The surface covered by this binder is a long face formed by neighboring helices of a DUF5082 domain-containing protein from Gammaproteobacteria. The binder is a helical miniprotein of 74 residues.

Target sequence: MSVPLNINLIIPFKDNKAGRLNLYRKEIEAFKEMLGQRVEELKEELVSLFGENFELTLAARSDGNSRKYYWRFKSSKRDRKYNRLHADSIVEYLRVFDDERKLRLKETEEELIYINANLKLIKGMLDSIDQAVDEKAELRSAII

Starting binder sequence: SEDELEIYIILFLGAVRAMEALGASHHFLEAMKLGMKFQEQRKELVEKKGITDPDEVEAEVNKRMDEFVSKYKN

Structure prediction before any mutation:
Amino acid sequence: MSVPLNINLIIPFKDNKAGRLNLYRKEIEAFKEMLGQRVEELKEELVSLFGENFELTLAARSDGNSRKYYWRFKSSKRDRKYNRLHADSIVEYLRVFDDERKLRLKETEEELIYINANLKLIKGMLDSIDQAVDEKAELRSAII
Amino acid sequence: SEDELEIYIILFLGAVRAMEALGASHHFLEAMKLGMKFQEQRKELVEKKGITDPDEVEAEVNKRMDEFVSKYKN
């Protein structure tokens, strides 16, 4: 169930904490999806600025709660790796582009750096919430 | 500790709250930078000022969020 973020629901853990952790988890997941939507907007901006023949795009690597975005060539004939903007293959590809376009790519990379930093914080929080929820469920099931 | 986890989440969600209040992608980079600063804020509040009560942390987060939002609405 998707629930809009509601920051007024930030409440201490002490009462009914398993339910609150699940609510926090939903809020954090909504932010994670907002970051993904921003990356989709950045991809659209690249097409608008450079045209459909521009060979670079942005792509995610994901595993569990982890997600990280990189540059990637659309064609496997060049380089199949997930790259940072400064990778040798990308620098070579960009040699023919003017400085204004290169500046726009650097600005996109800066935004991607911050998106990825936030995704790393999100992973840590989701993992910690998942562990806390599991430990509380184990306690409730314990014969004591 | 559960208080440490809760303080961590409260600080992060303060940054998310600021982004929600602004409602515009034009400020997205600045809001993400705020999210990156929450660990520095935690160190400041807890380690330097000795504020360890989650309720006091939440009050300070609300104040900083309001200041941040005010900066970009004017």

Every structure and outcome here comes from computation, not from an assay. Each round makes substitutions in the best binder so far, called the parent, and compares the variant with it. The first parent is the starting design, which the prediction cannot place reliably on the target.

Round 1 puts tryptophan in place of Ile10 and methionine in place of Glu20, both in the binder's first helix. The predicted binding verdict is unfavorable. Both substitutions add nonpolar surface, but that helps only where it meets a complementary patch. Neither parent nor variant has a dependable pose, so contacts cannot explain the result, and the parent stays.

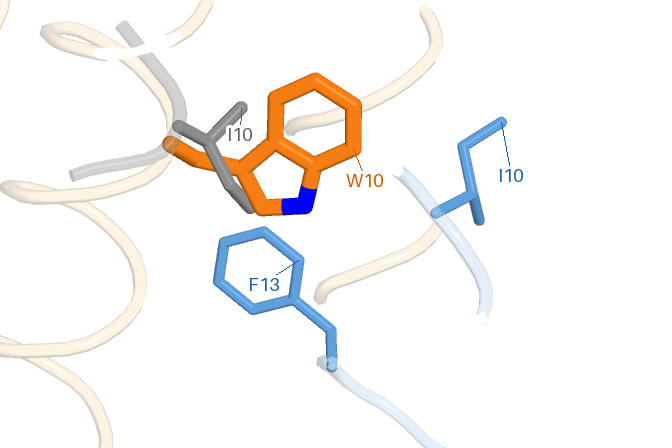
Tryptophan in place of binder Ile10 is shown with target Ile10 and Phe13; in close-ups the old side chain is gray, the new one orange and the target's residues blue. The close-ups each come from a single predicted structure, whose polar contacts are dashed; the description keeps to bonds found in a majority of the models.

Round 2 tries tyrosine in place of Phe12 in the first helix and phenylalanine in place of Lys33 in the second. Against the parent, its predicted binding is worse. One ring gains a hydroxyl and a positive charge disappears, but with the placement still uncertain, neither change can be tied to a contact.

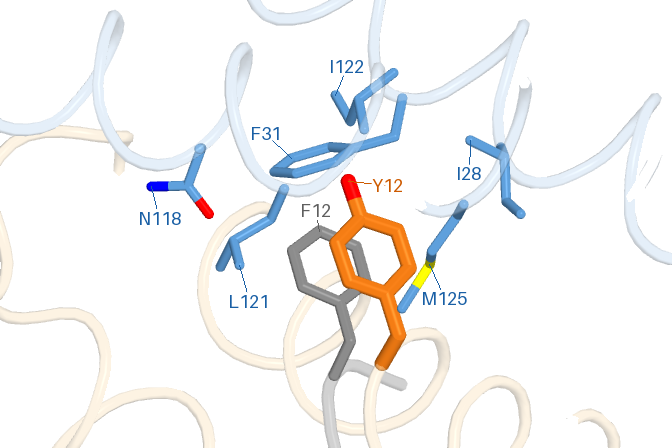
Tyrosine in place of binder Phe12 is shown with target Ile28, Phe31, Asn118, Leu121, Ile122 and Met125.

In round 3, isoleucine in place of Arg17 and leucine in place of Asp55 are expected to weaken the complex. Charged side chains on the first and third helices become hydrophobic, and no trustworthy interface emerges to show why this fares worse.

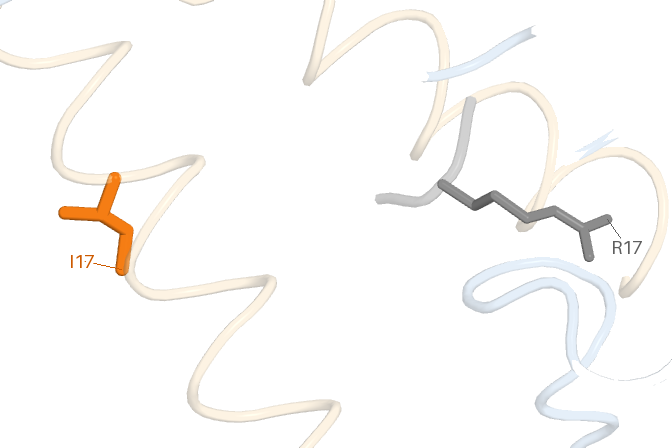
Isoleucine in place of binder Arg17 is shown with the old binder laid onto the new pose and no target residue near enough to draw.

For round 4, with phenylalanine in place of both Arg17 and Glu20, the computed verdict is unfavorable. Two aromatic rings about a helical turn apart could form a sticky patch, yet the binder still finds no definite seat.

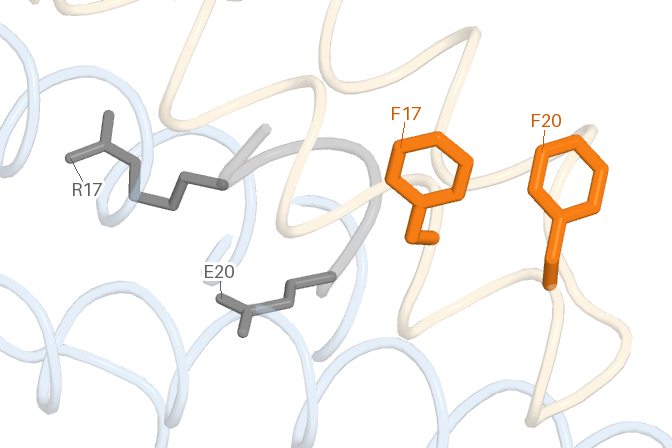
Phenylalanines in place of binder Arg17 and Glu20 are shown with the old binder laid onto the new pose and no target residue within drawing range.

Round 5 combines threonine in place of Ile9, aspartate in place of Glu20 and tryptophan in place of Phe28. Predicted binding falls below the parent's. The first helix gets a more polar side chain and a shorter acid, and the second a larger ring. The pose remains too uncertain to suggest a cause.

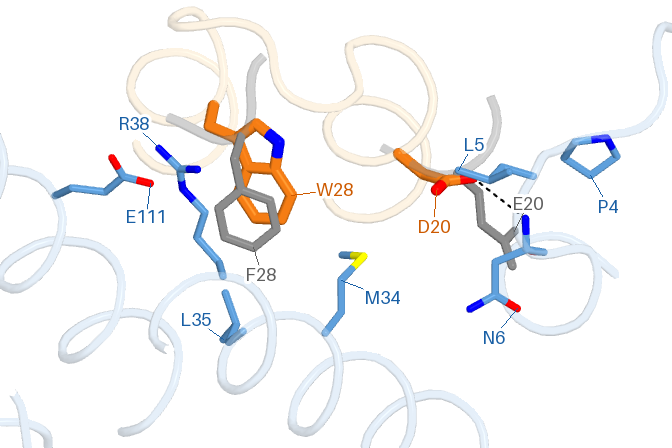
Tryptophan in place of binder Phe28 and aspartate in place of Glu20 are shown with target Pro4, Leu5, Met34, Leu35, Arg38 and Glu111.

Round 6 brings glutamine in place of Arg17, glycine in place of Lys33 and lysine in place of Phe38. Together they are expected to weaken the complex. Glycine tends to destabilize a helix, which may matter midway along the second one, but there are no reliable contacts to interpret.

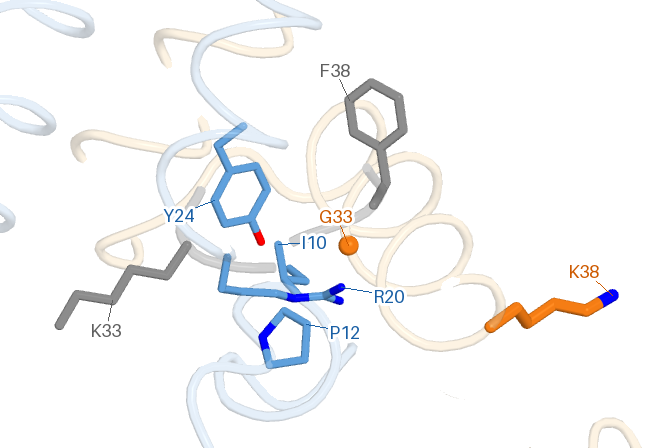
Glycine in place of binder Lys33 and lysine in place of Phe38 are shown with target Ile10, Pro12, Arg20 and Tyr24, the old binder laid onto the new pose.

Round 7 has methionine in place of Phe12, isoleucine in place of Val16 and histidine in place of Phe38. The modelled verdict is unfavorable. Two phenyl rings are lost and a branched side chain grows, without settling the binder on the target. The starting design remains the parent.

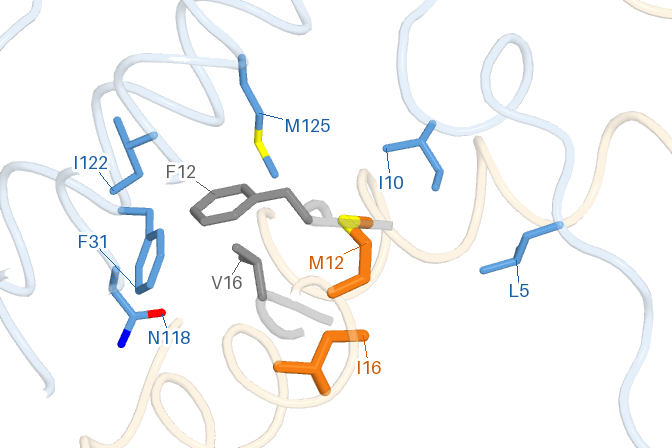
Methionine in place of binder Phe12 and isoleucine in place of Val16 are shown with target Leu5, Ile10, Phe31, Asn118, Ile122 and Met125.

Round 8 puts lysine in place of Glu20 and glutamate in place of Ala24, late in the first helix. Compared with the parent, its predicted binding is better, and both substitutions are carried forward. A credible pose now appears. Binder Lys20 rests against target Met34, plausibly through the hydrocarbon part of its side chain, while binder Glu24 makes no consistent contact. Because they arrive together, neither can take the credit alone.

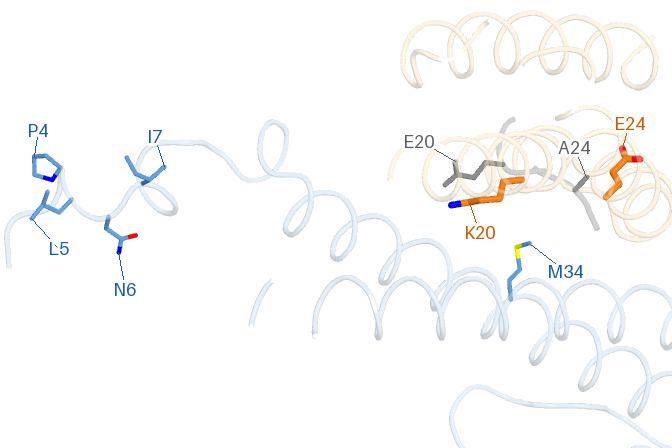
Lysine in place of binder Glu20 and glutamate in place of Ala24 are shown with target Pro4, Leu5, Asn6, Ile7 and Met34.

In round 9, lysine in place of Glu6, threonine in place of Ile10 and alanine in place of Asp55 are expected to weaken the complex greatly. In the parent, binder Glu6 forms salt bridges with target Lys17 and Arg20, and both packs against and hydrogen-bonds to target Tyr24. Binder Asp55 also pairs with target Arg20, while binder Ile10 only grazes that tyrosine. The variant has no dependable pose, probably because it reverses one acid and removes another beside a positive patch.

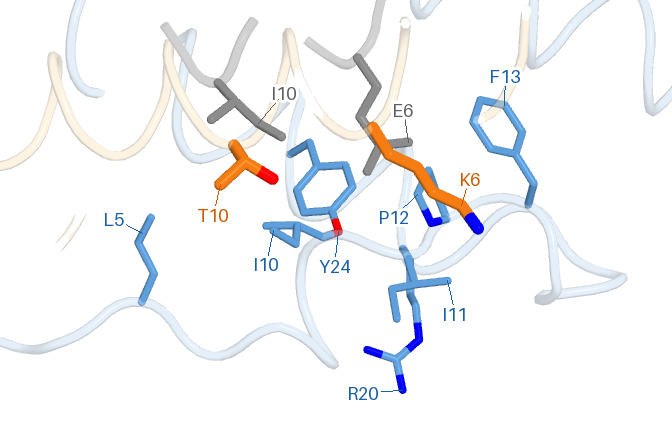
Lysine in place of binder Glu6 and threonine in place of Ile10 are shown with target Leu5, Ile10, Phe13, Arg20 and Tyr24.

For round 10, with methionine in place of Val16 and isoleucine in place of Lys33, the predicted verdict is strongly unfavorable. The parent's Val16 sits against target Phe31, and its Lys33 lies along target Tyr114 while forming a salt bridge with target Glu110. Isoleucine cannot supply that charge, and methionine may be too long for valine's place. Either could explain why the pose becomes uncertain.

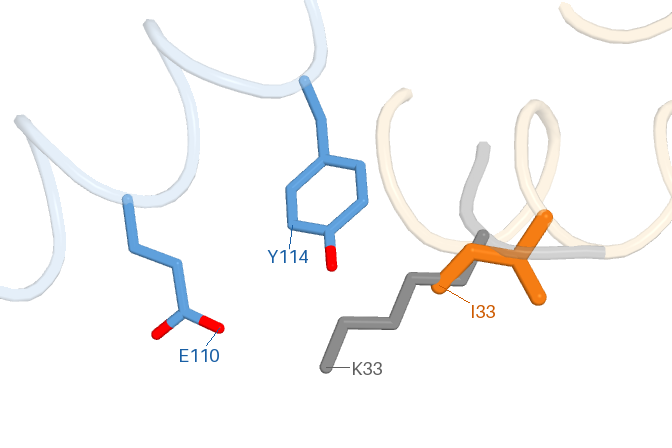
Isoleucine in place of binder Lys33 is shown with target Glu110 and Tyr114, the variant laid onto the parent's pose.

Round 11 tests valine in place of Phe12 and methionine in place of Leu13. Its predicted binding is far worse than the parent's, and the defined pose is lost. The parent's Phe12 nestles among target Phe31, Leu121, Ile122 and Met125, whereas its Leu13 leans on target Glu27. Valine is probably too small to span that hydrophobic cluster, although methionine may share the blame.

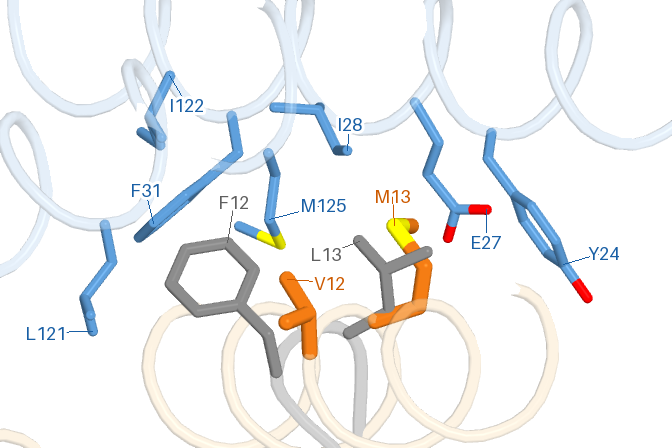
Valine in place of binder Phe12 and methionine in place of Leu13 are shown with target Glu27, Phe31, Leu121, Ile122 and Met125, the variant laid onto the parent's pose.

In round 12, proline in place of Tyr8 and isoleucine in place of Met65 are expected to weaken the complex. Binder Tyr8 packs against target Met125, which proline scarcely reaches, and proline also interrupts a helix's backbone hydrogen bonding. Position 65, in the third helix, has no lasting target contact either way. Elsewhere, binder Phe12 gains target Asn118 and binder Phe28 loses target Met34. Proline is the likelier cause, and the round 8 design remains the parent.

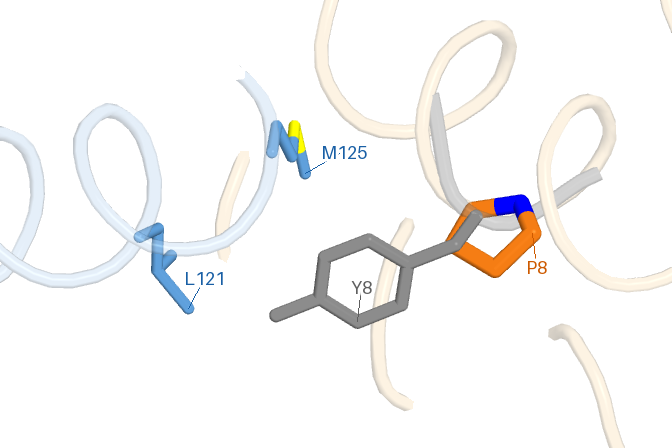
Proline in place of binder Tyr8 is shown with target Leu121 and Met125.

Round 13 puts phenylalanine in place of Tyr8 and leucine in place of Gly23. The computed binding verdict is strongly favorable, and this variant becomes the parent. Binder Phe8 keeps a ring against target Met125, now without a hydroxyl. Leu23 reaches target Met34, where glycine had no steady contact, and leucine also favors a helix more than glycine does.

The packing shifts elsewhere too. Binder Leu29 gains target Glu111, and binder Met32 gains target Leu35 and Arg38. Binder Phe12 loses target Leu121, and binder Phe28 loses target Met34 and Leu35. The gain may therefore reflect a general reseating, and neither substitution is tested alone.

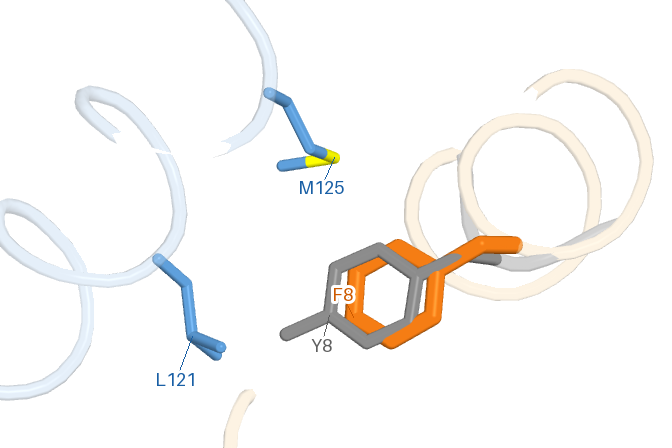
Phenylalanine in place of binder Tyr8 is shown with target Leu121 and Met125.

Round 14 tries glutamate in place of Lys20 and arginine in place of Leu29. Against the parent, predicted binding is far worse. Binder Glu20 still touches target Met34, and adds contact with target Pro4 and a hydrogen bond to the backbone of target Leu5. Binder Arg29 forms salt bridges with target Glu107 and Glu110, but gives up leucine's packing against target Glu110, Glu111 and Tyr114. Exposed salt bridges compete with water and may not repay lost packing. Restoring the starting acid at position 20 could also contribute.

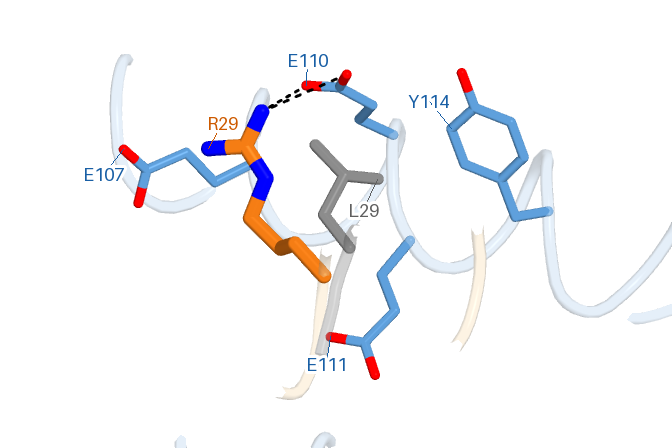
Arginine in place of binder Leu29 is shown with target Glu107, Glu110, Glu111 and Tyr114.

In round 15, serine in place of Phe12, alanine in place of Gly35 and tryptophan in place of Glu58 are expected to weaken the complex severely. No reliable pose survives. Serine cannot fill the space where the parent's Phe12 meets target Phe31, Ile122 and Met125. Binder Gly35, in the second helix, just brushes target Asn118 and Leu121, so even a methyl group might crowd them. Binder Glu58, in the third, has no regular contact to lose. The missing ring is a likely cause, but is not isolated.

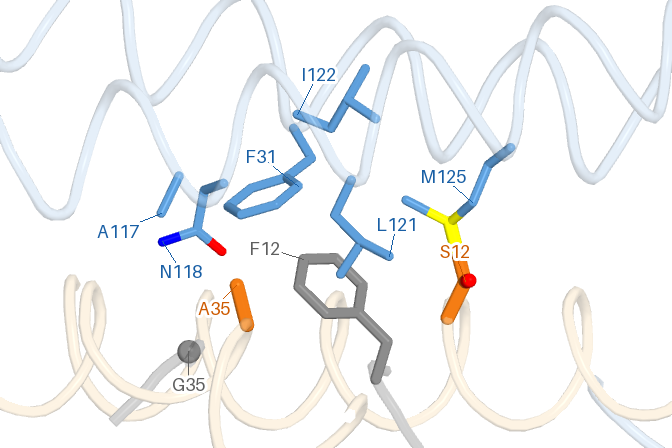
Serine in place of binder Phe12 and alanine in place of Gly35 are shown with target Phe31, Asn118, Leu121, Ile122 and Met125.

For round 16, with tyrosine in place of Glu2 and leucine in place of Gly35, the predicted verdict is strongly unfavorable. Near the binder's amino terminus, Tyr2 trades a salt bridge with target Lys136 for packing against target Phe13, Lys17 and Leu21. Binder Leu35 now presses on target Phe31 and Asn118. Meanwhile, binder Glu6 loses its salt bridge with target Lys17, and binder Met36 loses target Asn118. The added bulk may displace the binder from a better fit, so new contacts need not mean improvement.

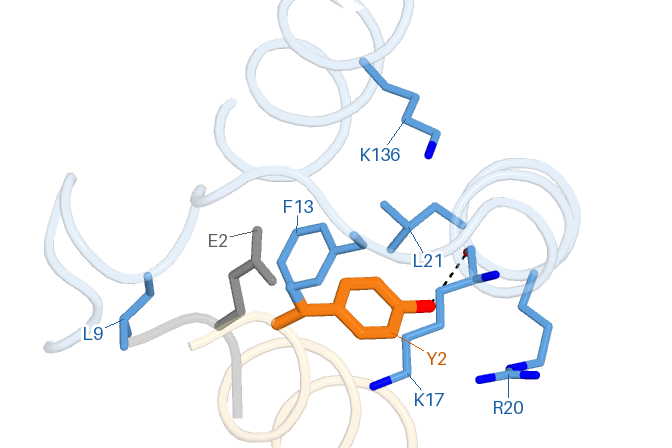
Tyrosine in place of binder Glu2 is shown with target Phe13, Lys17, Leu21 and Lys136.

Round 17 puts arginine in place of Lys33 and alanine in place of Met36. Its modelled binding is far worse than the parent's. Binder Arg33 preserves both the salt bridge with target Glu110 and the packing on target Tyr114. Alanine, however, loses methionine's contacts with target Ala117, Asn118 and Leu121. Binder Phe12 picks up target Leu121 and binder Met32 picks up target Glu111, evidently without compensating. The shortened side chain at position 36 is the more plausible cause.

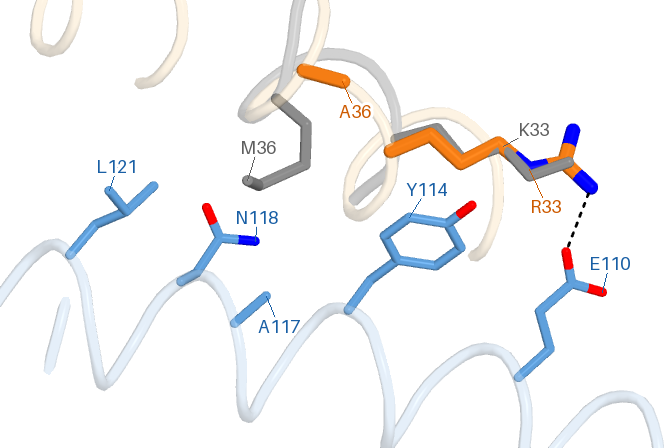
Alanine in place of binder Met36 and arginine in place of Lys33 are shown with target Glu110, Tyr114, Ala117, Asn118 and Leu121.

In round 18, glutamine in place of Glu6 and histidine in place of Ile9 are expected to weaken the complex greatly. Glutamine lacks the charge that pairs binder Glu6 with target Lys17 and Arg20. Histidine brings a polar ring to where binder Ile9 fits among target Tyr24, Ile28, Met125 and Ile129. Either mismatch could account for the loss of a dependable pose, and the round 13 design remains the parent.

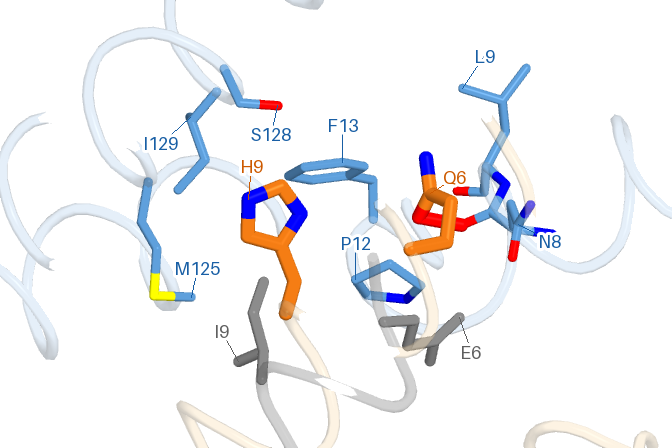
Histidine in place of binder Ile9 and glutamine in place of Glu6 are shown with target Pro12, Phe13, Met125, Ser128 and Ile129.

Round 19 combines glutamine in place of Glu2, leucine in place of Met19 and serine in place of His27. The predicted verdict is favorable, and all three are kept. Binder Gln2 exchanges the salt bridge with target Lys136 for a hydrogen bond, packs against target Lys17 and Leu21, and hydrogen-bonds to the backbone of that Lys17. Unlike tyrosine, it thus reaches these residues while keeping hold of Lys136. Binder Leu19 retains methionine's contact with target Phe31, and loop position 27 has no steady contact before or after.

Elsewhere, binder Phe12 regains target Leu121, and binder Phe28 regains target Met34 and Leu35. Binder Glu6 loses its salt bridge to target Lys17, binder Leu23 leaves target Met34, and binder Met32 leaves target Leu35. Glutamine offers the most visible explanation, but its share of the gain is unknown.

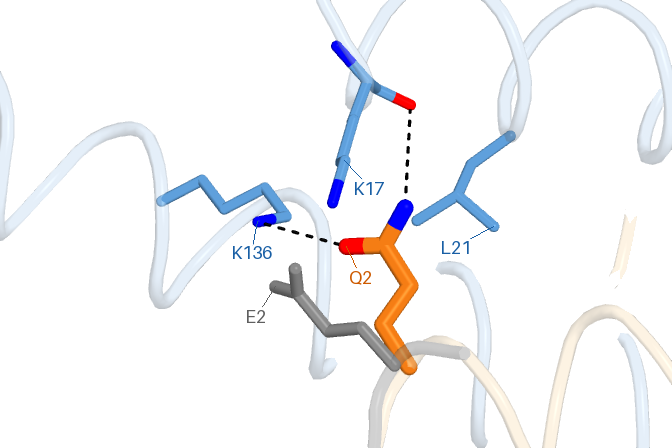
Glutamine in place of binder Glu2 is shown with target Lys17, Leu21 and Lys136.

The round 19 design is the best overall. It has a confidently modelled interface and is predicted to bind far better than the start, carrying Gln2, Phe8, Leu19, Lys20, Leu23, Glu24 and Ser27.

Final binder sequence: SQDELEIFIILFLGAVRALKALLESHSFLEAMKLGMKFQEQRKELVEKKGITDPDEVEAEVNKRMDEFVSKYKN

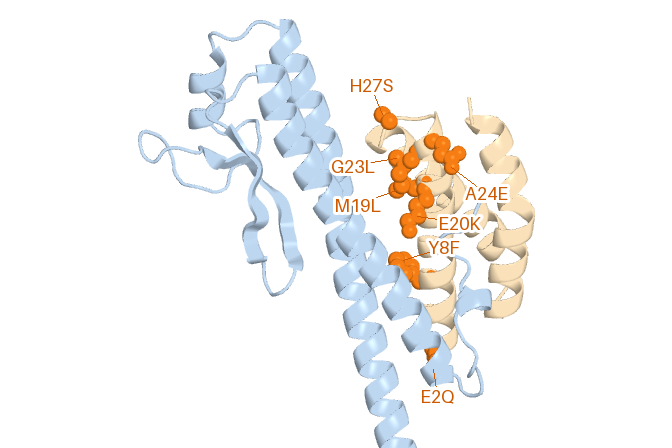
The whole final complex shows the target in pale blue and the binder in pale orange, with side chains that differ from the start as orange spheres.

The predictions favor a binder whose first helix lays nonpolar side chains along the target's hydrophobic center. Binder Phe12 supplies a ring among target Phe31, Leu121, Ile122 and Met125, and binder Ile9 a branched chain among target Tyr24, Ile28, Met125 and Ile129. Around them, binder Phe8 covers target Met125, Val16 and Leu19 meet target Phe31, and Lys20 rests on target Met34. From the second helix, binder Phe28 reaches target Met34 and Leu35, while Leu29, Met32 and Met36 surround target Tyr114.

At the edges, the predictions favor matched polar groups: acids at binder positions 6 and 55 for target Arg20, a long positive side chain at 33 for target Glu110, and an amide at 2 that can hydrogen-bond to target Lys136 and the nearby backbone.

Since substitutions always come in groups, the cautions are inferences. The predictions argue against shrinking binder positions 12 or 36, putting polar or charged groups at 9 or 29, removing the charges at 6, 33 or 55, placing proline in the first helix, and enlarging Gly35. They favor hydrophobic side chains sized to the space available, with the flanking salt bridges left intact.